The starting design is a 78-residue minibinder modelled against a peptidase S59 domain-containing protein from Heterosigma akashiwo, with one strand and one helix making most of the contact.

Target: MAAMGAAALAALPAFAVARRGVGAVRWEGGVDVRGLDLDALVAIEDRAVAVYEGVAEEEKPPRGRGLNRPALVTLEGVTPPVGVDGAKFAAKVERRTRKMGAEFVGYDVERGVWRFRTQHF

Starting design: PPPAYLATVEEIDGRPVLIIRSLDPKRPLEIIFGAAVSDELIAAAREQAERLGLDLRIRRDAEGRPVFDVSPREAWRR

The predicted pose of the binder on its target:
């Protein structure tokens, strides 16, 4: 019972920060966010996410610790400008994802939903 | 004065999810703890609730699933 329940629970998202209608950041697995001021550390804005905003690089946790670890980012409202072909815009979104050093997961041009995975912040 | 934060429990894919949000319209972030799969994550949810002035109780149901019971604390008397 406990082992089966634990496996099922392990498949659920553990922790996320979201801004309704704008986007979300979801961290996989167990994260230790004790002592963190999450409202101050995470910014989710139009087409942009920052974690540890305003924190010097040497003061961030090492990669793999805290929030400085793999996460799935979802951004909404990412739609082609007027007069821009949807397929061309989608290619541009994918290229931008690669230029950021992130893993492209997908882009739904009709819904304006852009998803990518980053290894750190 | 009203509390600075509010916590609600919502169901996603049949599992309880704790959502903590600021009542300040300039701070639109929601902090989301999914169904807790470890004591460490449950402890983090308790600490976040405490720092935000919420009275959070976590128990497990008959099937071992976490259940979150939340109420606001008087945020104005810190």
């Amino acid at each position: 019972m406990a082992a089966m329940g634990a496996a099922a629970l392990a498949a659920l998202p553990a922790f996320a920060v979201a801004r309704r209608g704008v986007g979300a950041v979801r961290w996989e697995g167990g994260v230790d966010v004790r002592g963190l001021d999450l409202d101050a550390l995470v910014a989710i804005e139009d087409r942009a996410v920052a974690v540890y905003e305003g924190v010097a690089e040497e003061e961030k946790p090492p990669r793999g610790r805290g929030l400085n670890r793999p996460a799935l980012v979802t951004l909404e409202g990412v739609t082609p400008p007027v007069g821009v072909d949807g397929a061309k815009f989608a290619a541009k979104v994918e290229r931008r994802t690669r230029k950021m050093g992130a893993e492209f997961v997908g882009y739904d041009v009709e819904r304006g939903v852009w998803r990518f995975r980053t290894q750190h912040f | 004065p009203p509390p600075a934060y509010l916590a609600t429990v919502e169901e996603i894919d049949g599992r309880p999810v704790l959502i903590i949000r600021s009542l300040d319209p300039k701070r639109p972030l929601e902090i989301i703890f999914g169904a807790a799969v470890s004591d460490e994550l449950i402890a983090a949810a308790r600490e976040q609730a405490e720092r935000l002035g919420l009275d959070l109780r976590i128990r497990r149901d008959a099937e071992g699933r976490p259940v979150f019971d939340v109420s606001p604390r008087e945020a104005w008397r810190r």

The binder's third strand pairs with the target, with E30, I32 and the following loop residue G34 forming backbone hydrogen bonds to target A18, A16 and A14. Binder L29, I31 and F33 add hydrophobic contacts, while the first helix lies along target residues V33 to L38. All structures and binding effects here are model predictions, and experiments might show something different.

What happens with L29K and E30H together? Binder L29 rests against target V17, R19, V42 and I44, and E30 forms a salt bridge with target R20. This candidate is predicted to bind much worse than the starting design, with no reliable placement on the target. Lysine brings charge to a largely hydrophobic patch and histidine gives up the salt bridge, so either could be responsible.

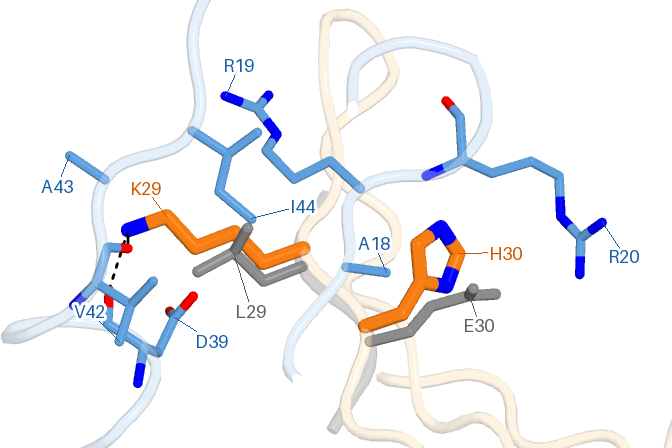
L29K and E30H near target R19, R20, V42 and I44, with old side chains gray, new ones orange and target residues blue. Each close-up shows one of several predicted models, with close polar atoms joined by dashes; the text follows the consensus of the predictions, so the two can differ.

How does E30V fare alone? It replaces the binder glutamate that pairs with target A18 and R20. Binding is predicted to weaken sharply, and no dependable pose emerges. Valine suits strands and retains the backbone groups, so the likely loss is the negative charge facing R20.

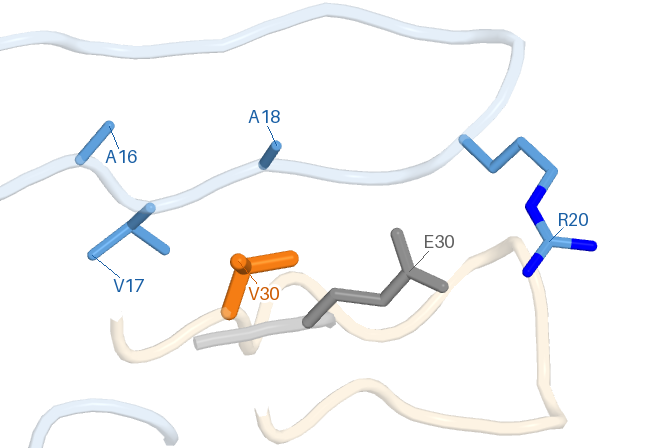
E30V beside target A16, V17, A18 and R20.

What follows from G34W, A36T and E40R? Binder G34 hydrogen-bonds to target A14, A36 has no lasting contact, and E40 grazes target R34. The candidate is predicted to bind worse, and its position is uncertain. Tryptophan may not fit where glycine ends the strand, or arginine may repel R34, but the replacements cannot be judged separately.

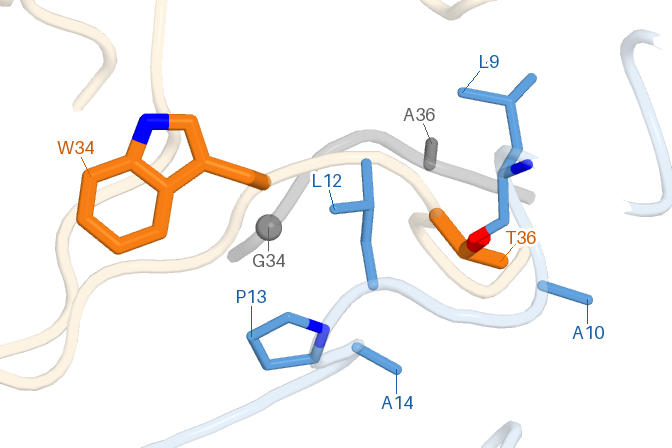
G34W and A36T, overlaid on the earlier pose, near target L12, P13 and A14.

How do E10D, I32M and V37A compare with the running best, still the starting design? Binder E10 brushes target R20, I32 lies on target A16, and V37 makes no stable contact. Predicted binding is about the same, and the replacements are not kept. M32 preserves the backbone bond and packs against target A16 and A18, while D10 and A37 have no steady partner. Methionine seems an adequate hydrophobic substitute.

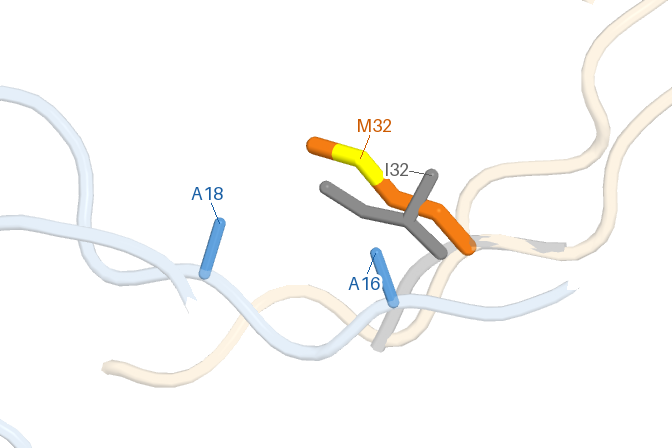
I32M next to target A16 and A18.

What about E30K, I32K and A35S? Binder E30 pairs with target R20, I32 covers target A16, and A35 lightly touches target P13. The combination is predicted to weaken binding greatly, leaving no trustworthy pose. K30 puts a positive charge opposite arginine, and K32 puts another on a nonpolar contact. Both are plausible causes.

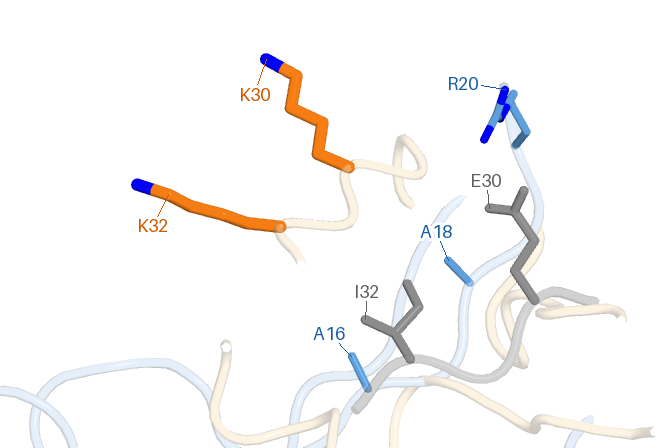
E30K and I32K, overlaid on the earlier pose, with target A16, A18 and R20.

What does F33H do by itself? Binder F33 packs against target F15. This candidate is predicted to bind far worse and cannot be placed with confidence. Histidine is also aromatic, but smaller and more polar, which suggests that the site needs a hydrophobic surface as well as a ring.

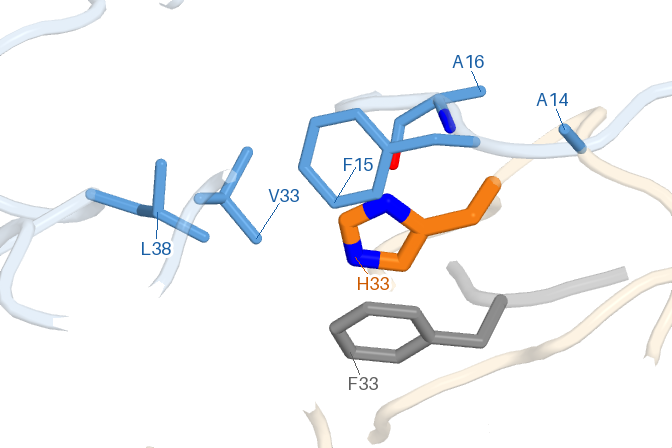
F33H, overlaid on the earlier pose, near target F15, V33 and L38.

Where do P28K, E30K and F33M lead? The original binder residues meet target R19, R20 and F15, respectively. Much weaker binding is predicted, with no settled pose. Both lysines would approach arginines, and methionine removes the ring beside F15. With these changes combined, methionine's own effect is unknown.

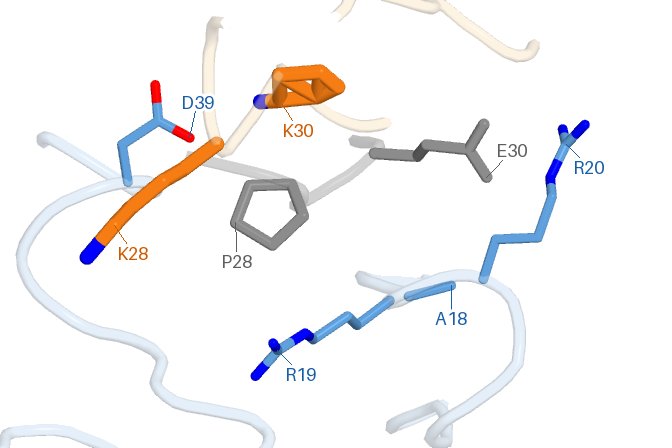
P28K and E30K, overlaid on the earlier pose, near target R19 and R20.

What is the effect of E30K, I32S and F33L? These binder strand positions contact target R20, A16 and F15, in that order. The candidate is predicted to bind much worse, and its placement is unreliable. Charge reversal at 30 could be enough to explain this, although serine and leucine also offer less hydrophobic surface than the residues they replace.

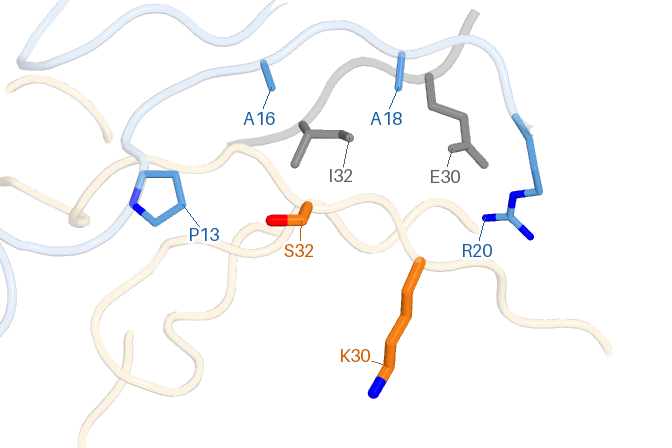
E30K and I32S, overlaid on the earlier pose, beside target A16, A18 and R20.

How does a candidate with R27Y, I32V and A35S do? Binder R27 and A35 only skim target D39 and P13, whereas I32 sits against target A16. A large loss of binding is predicted, without a convincing pose. Valine may be too short to cover A16, and tyrosine removes a positive charge near D39, but neither explanation is tested alone.

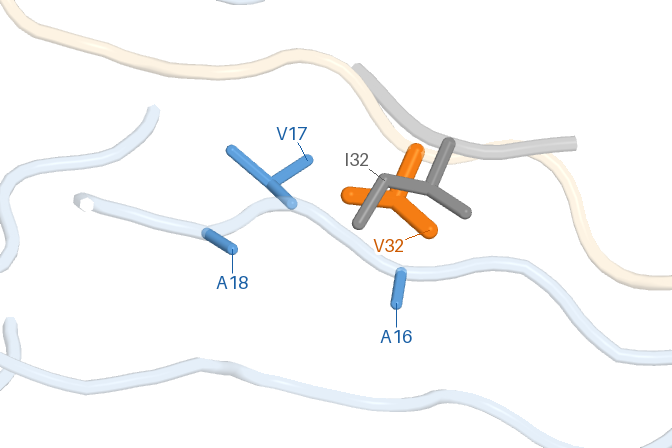
I32V alongside target A16, V17 and A18.

What comes of I32E as a single replacement? Binder I32 meets target A16 through both backbone and side chain. Glutamate is predicted to weaken binding severely, and the pose becomes uncertain. A charged group probably makes a poor partner for alanine's methyl group, especially if the contact shields it from water.

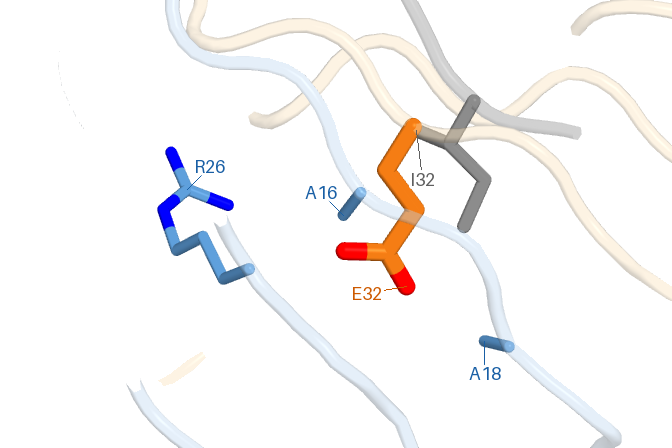
I32E with target A16, A18 and R26.

What does A44G change? Binder A44, in the first helix, packs against target V33. The candidate is predicted to bind better and becomes the running best. G44 only grazes target V33 and R34. Losing the methyl group might let the helix settle differently, but glycine usually destabilizes helices, and these contacts do not explain the gain.

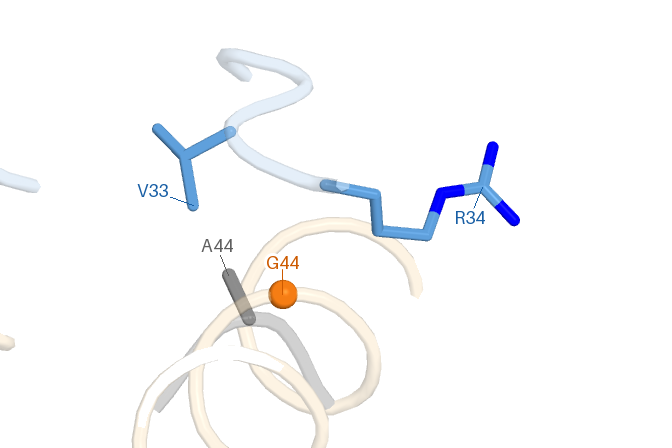
A44G near target V33 and R34.

With G44 in place, how do I32V and L41V fare? Binder I32 now touches target L9 and A16, and L41 lies against target A14, F15, G30 and V31. The pair is predicted to bind far worse than the running best, with no credible pose. Each side chain shrinks, possibly leaving gaps. Both candidates containing V32 have now lost ground, though neither isolates it.

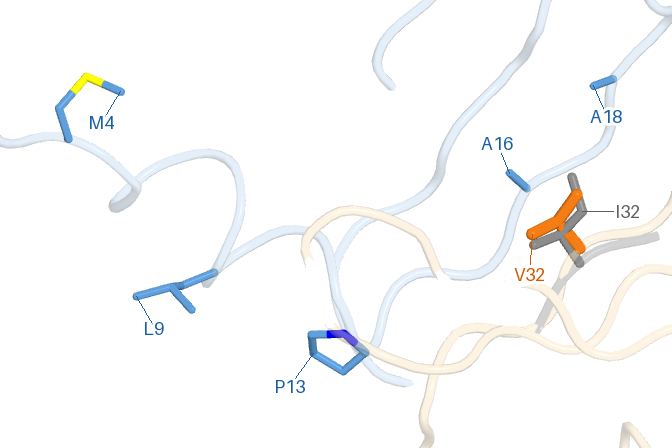
I32V near target L9, P13, A16 and A18.

What does I12E do alone? Binder I12, on the first strand, makes glancing contact with target M4. Predicted binding is essentially unchanged, so the running best stands. E12 has no lasting target contact, and binder L29 loses its packing on target R19. Position 12 appears peripheral to the interface.

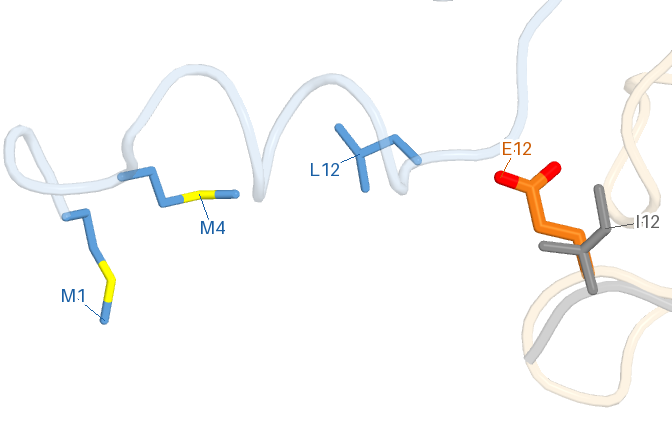
I12E with target M1, M4 and L12.

What results from pairing E30D with L41E? Binder E30 bridges to target R20, while L41 contacts target A14, F15, G30 and V31. Together they are predicted to strengthen binding, and both are carried forward. D30 retains the backbone bond to target A18 and the salt bridge, and also packs against R20. E41 hydrogen-bonds to the backbone of target G30 and V31. Nearby, binder S22 and P28 gain hydrogen bonds to target R20, and R27 gains one to target D39. Keeping the acid at 30 while adding polar anchoring at 41 probably helps, though their shares are unknown.

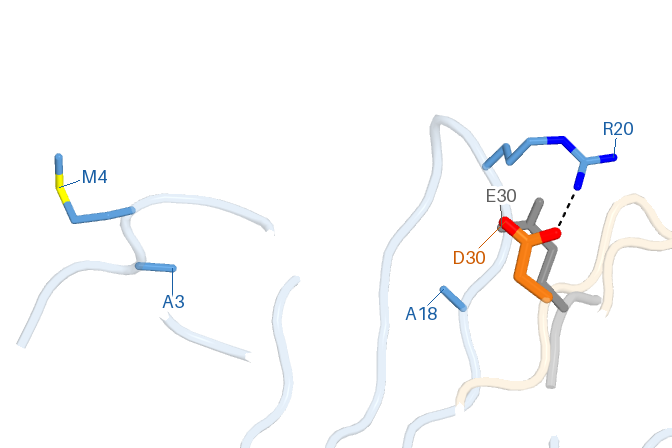
E30D beside target A18 and R20.

How does I12E fare when joined by Q48L and W76A? Binder I12 and W76 have no steady target contacts in the running best, while Q48 hydrogen-bonds to the backbone of target V33 and L36 and packs on V33 and L38. This candidate is predicted to bind better and takes over as the running best. None of the new side chains holds a stable target contact, and the recent bonds from binder S22, R27 and P28 disappear. However, binder L29 regains target V42 and I44, and A35 forms a backbone bond with target P13. A shift in seating may be responsible, but no single replacement can be credited.

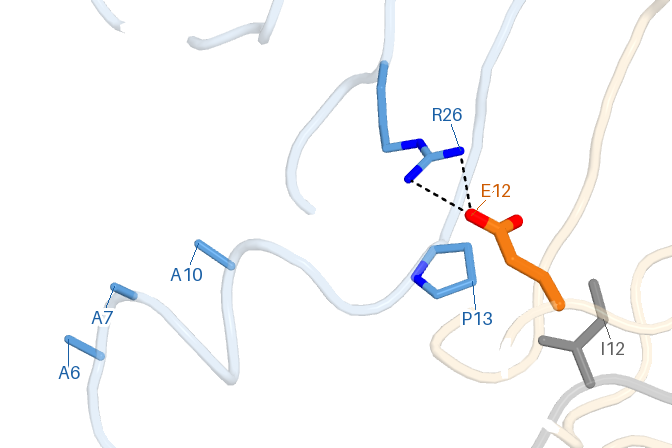
I12E with target A6, A7, A10 and P13.

What happens with E11I, V37S and E47W? Binder E11 has no regular partner, V37 packs on target A14, and E47 lies against target R34 while hydrogen-bonding to the backbone of target G35. Stronger binding is predicted, and all three are kept. W47 spreads across target V33, R34 and G35, S37 brushes target P13 and A14, and I11 makes no lasting contact. Binder F33 loses a contact with target V33. Tryptophan's broad face is a plausible source of the gain, though it is not tested alone.

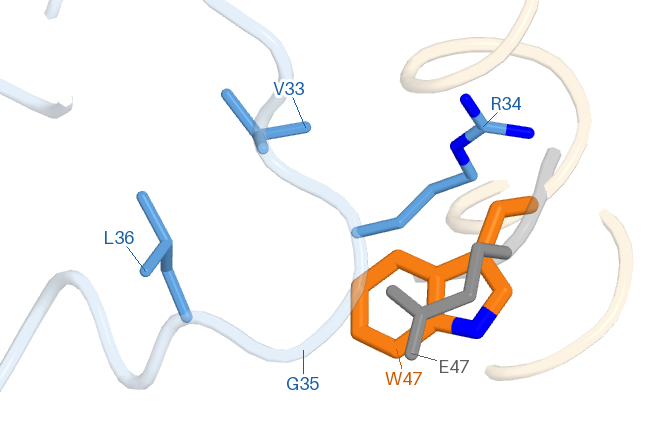
E47W against target V33, R34, G35 and L36.

This candidate is the best overall. It carries E11I, I12E, E30D, V37S, L41E, A44G, E47W, Q48L and W76A, has a confidently modelled interface, and is predicted to bind much better than the starting design.

Final design: PPPAYLATVEIEDGRPVLIIRSLDPKRPLDIIFGAASSDEEIAGARWLAERLGLDLRIRRDAEGRPVFDVSPREAARR

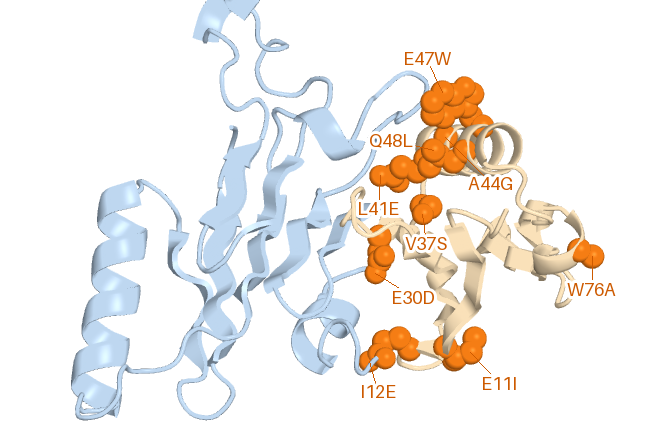
The final complex, with the target pale blue, the binder pale orange and side chains that differ from the start as orange spheres.

For this target, the predictions favor a binder strand paired along target A14 to A18, extended by loop backbone bonds to target P13. Binder position 30 suits an acid facing target R20, position 32 a long hydrophobic side chain such as isoleucine or methionine over target A16, and position 33 phenylalanine against target F15. Binder L29 on target V42 and I44, I31 on target L38, and G34 at the strand's end persist in the best design, though none is varied alone.

Along the binder helix, the predictions favor glycine at 44. With less certainty, since they arrive alongside other replacements, they also favor glutamate at 41 to meet the backbone of target G30 and V31, tryptophan at 47 over target V33 to G35, and leucine at 48, which finally rests on V33. The clearest things to avoid in the binder are losing the acid at 30, placing an acid at 32 and putting histidine at 33. Shorter side chains at 32 and lysines near target R19 and R20 also look unfavorable, although that evidence comes only from combinations.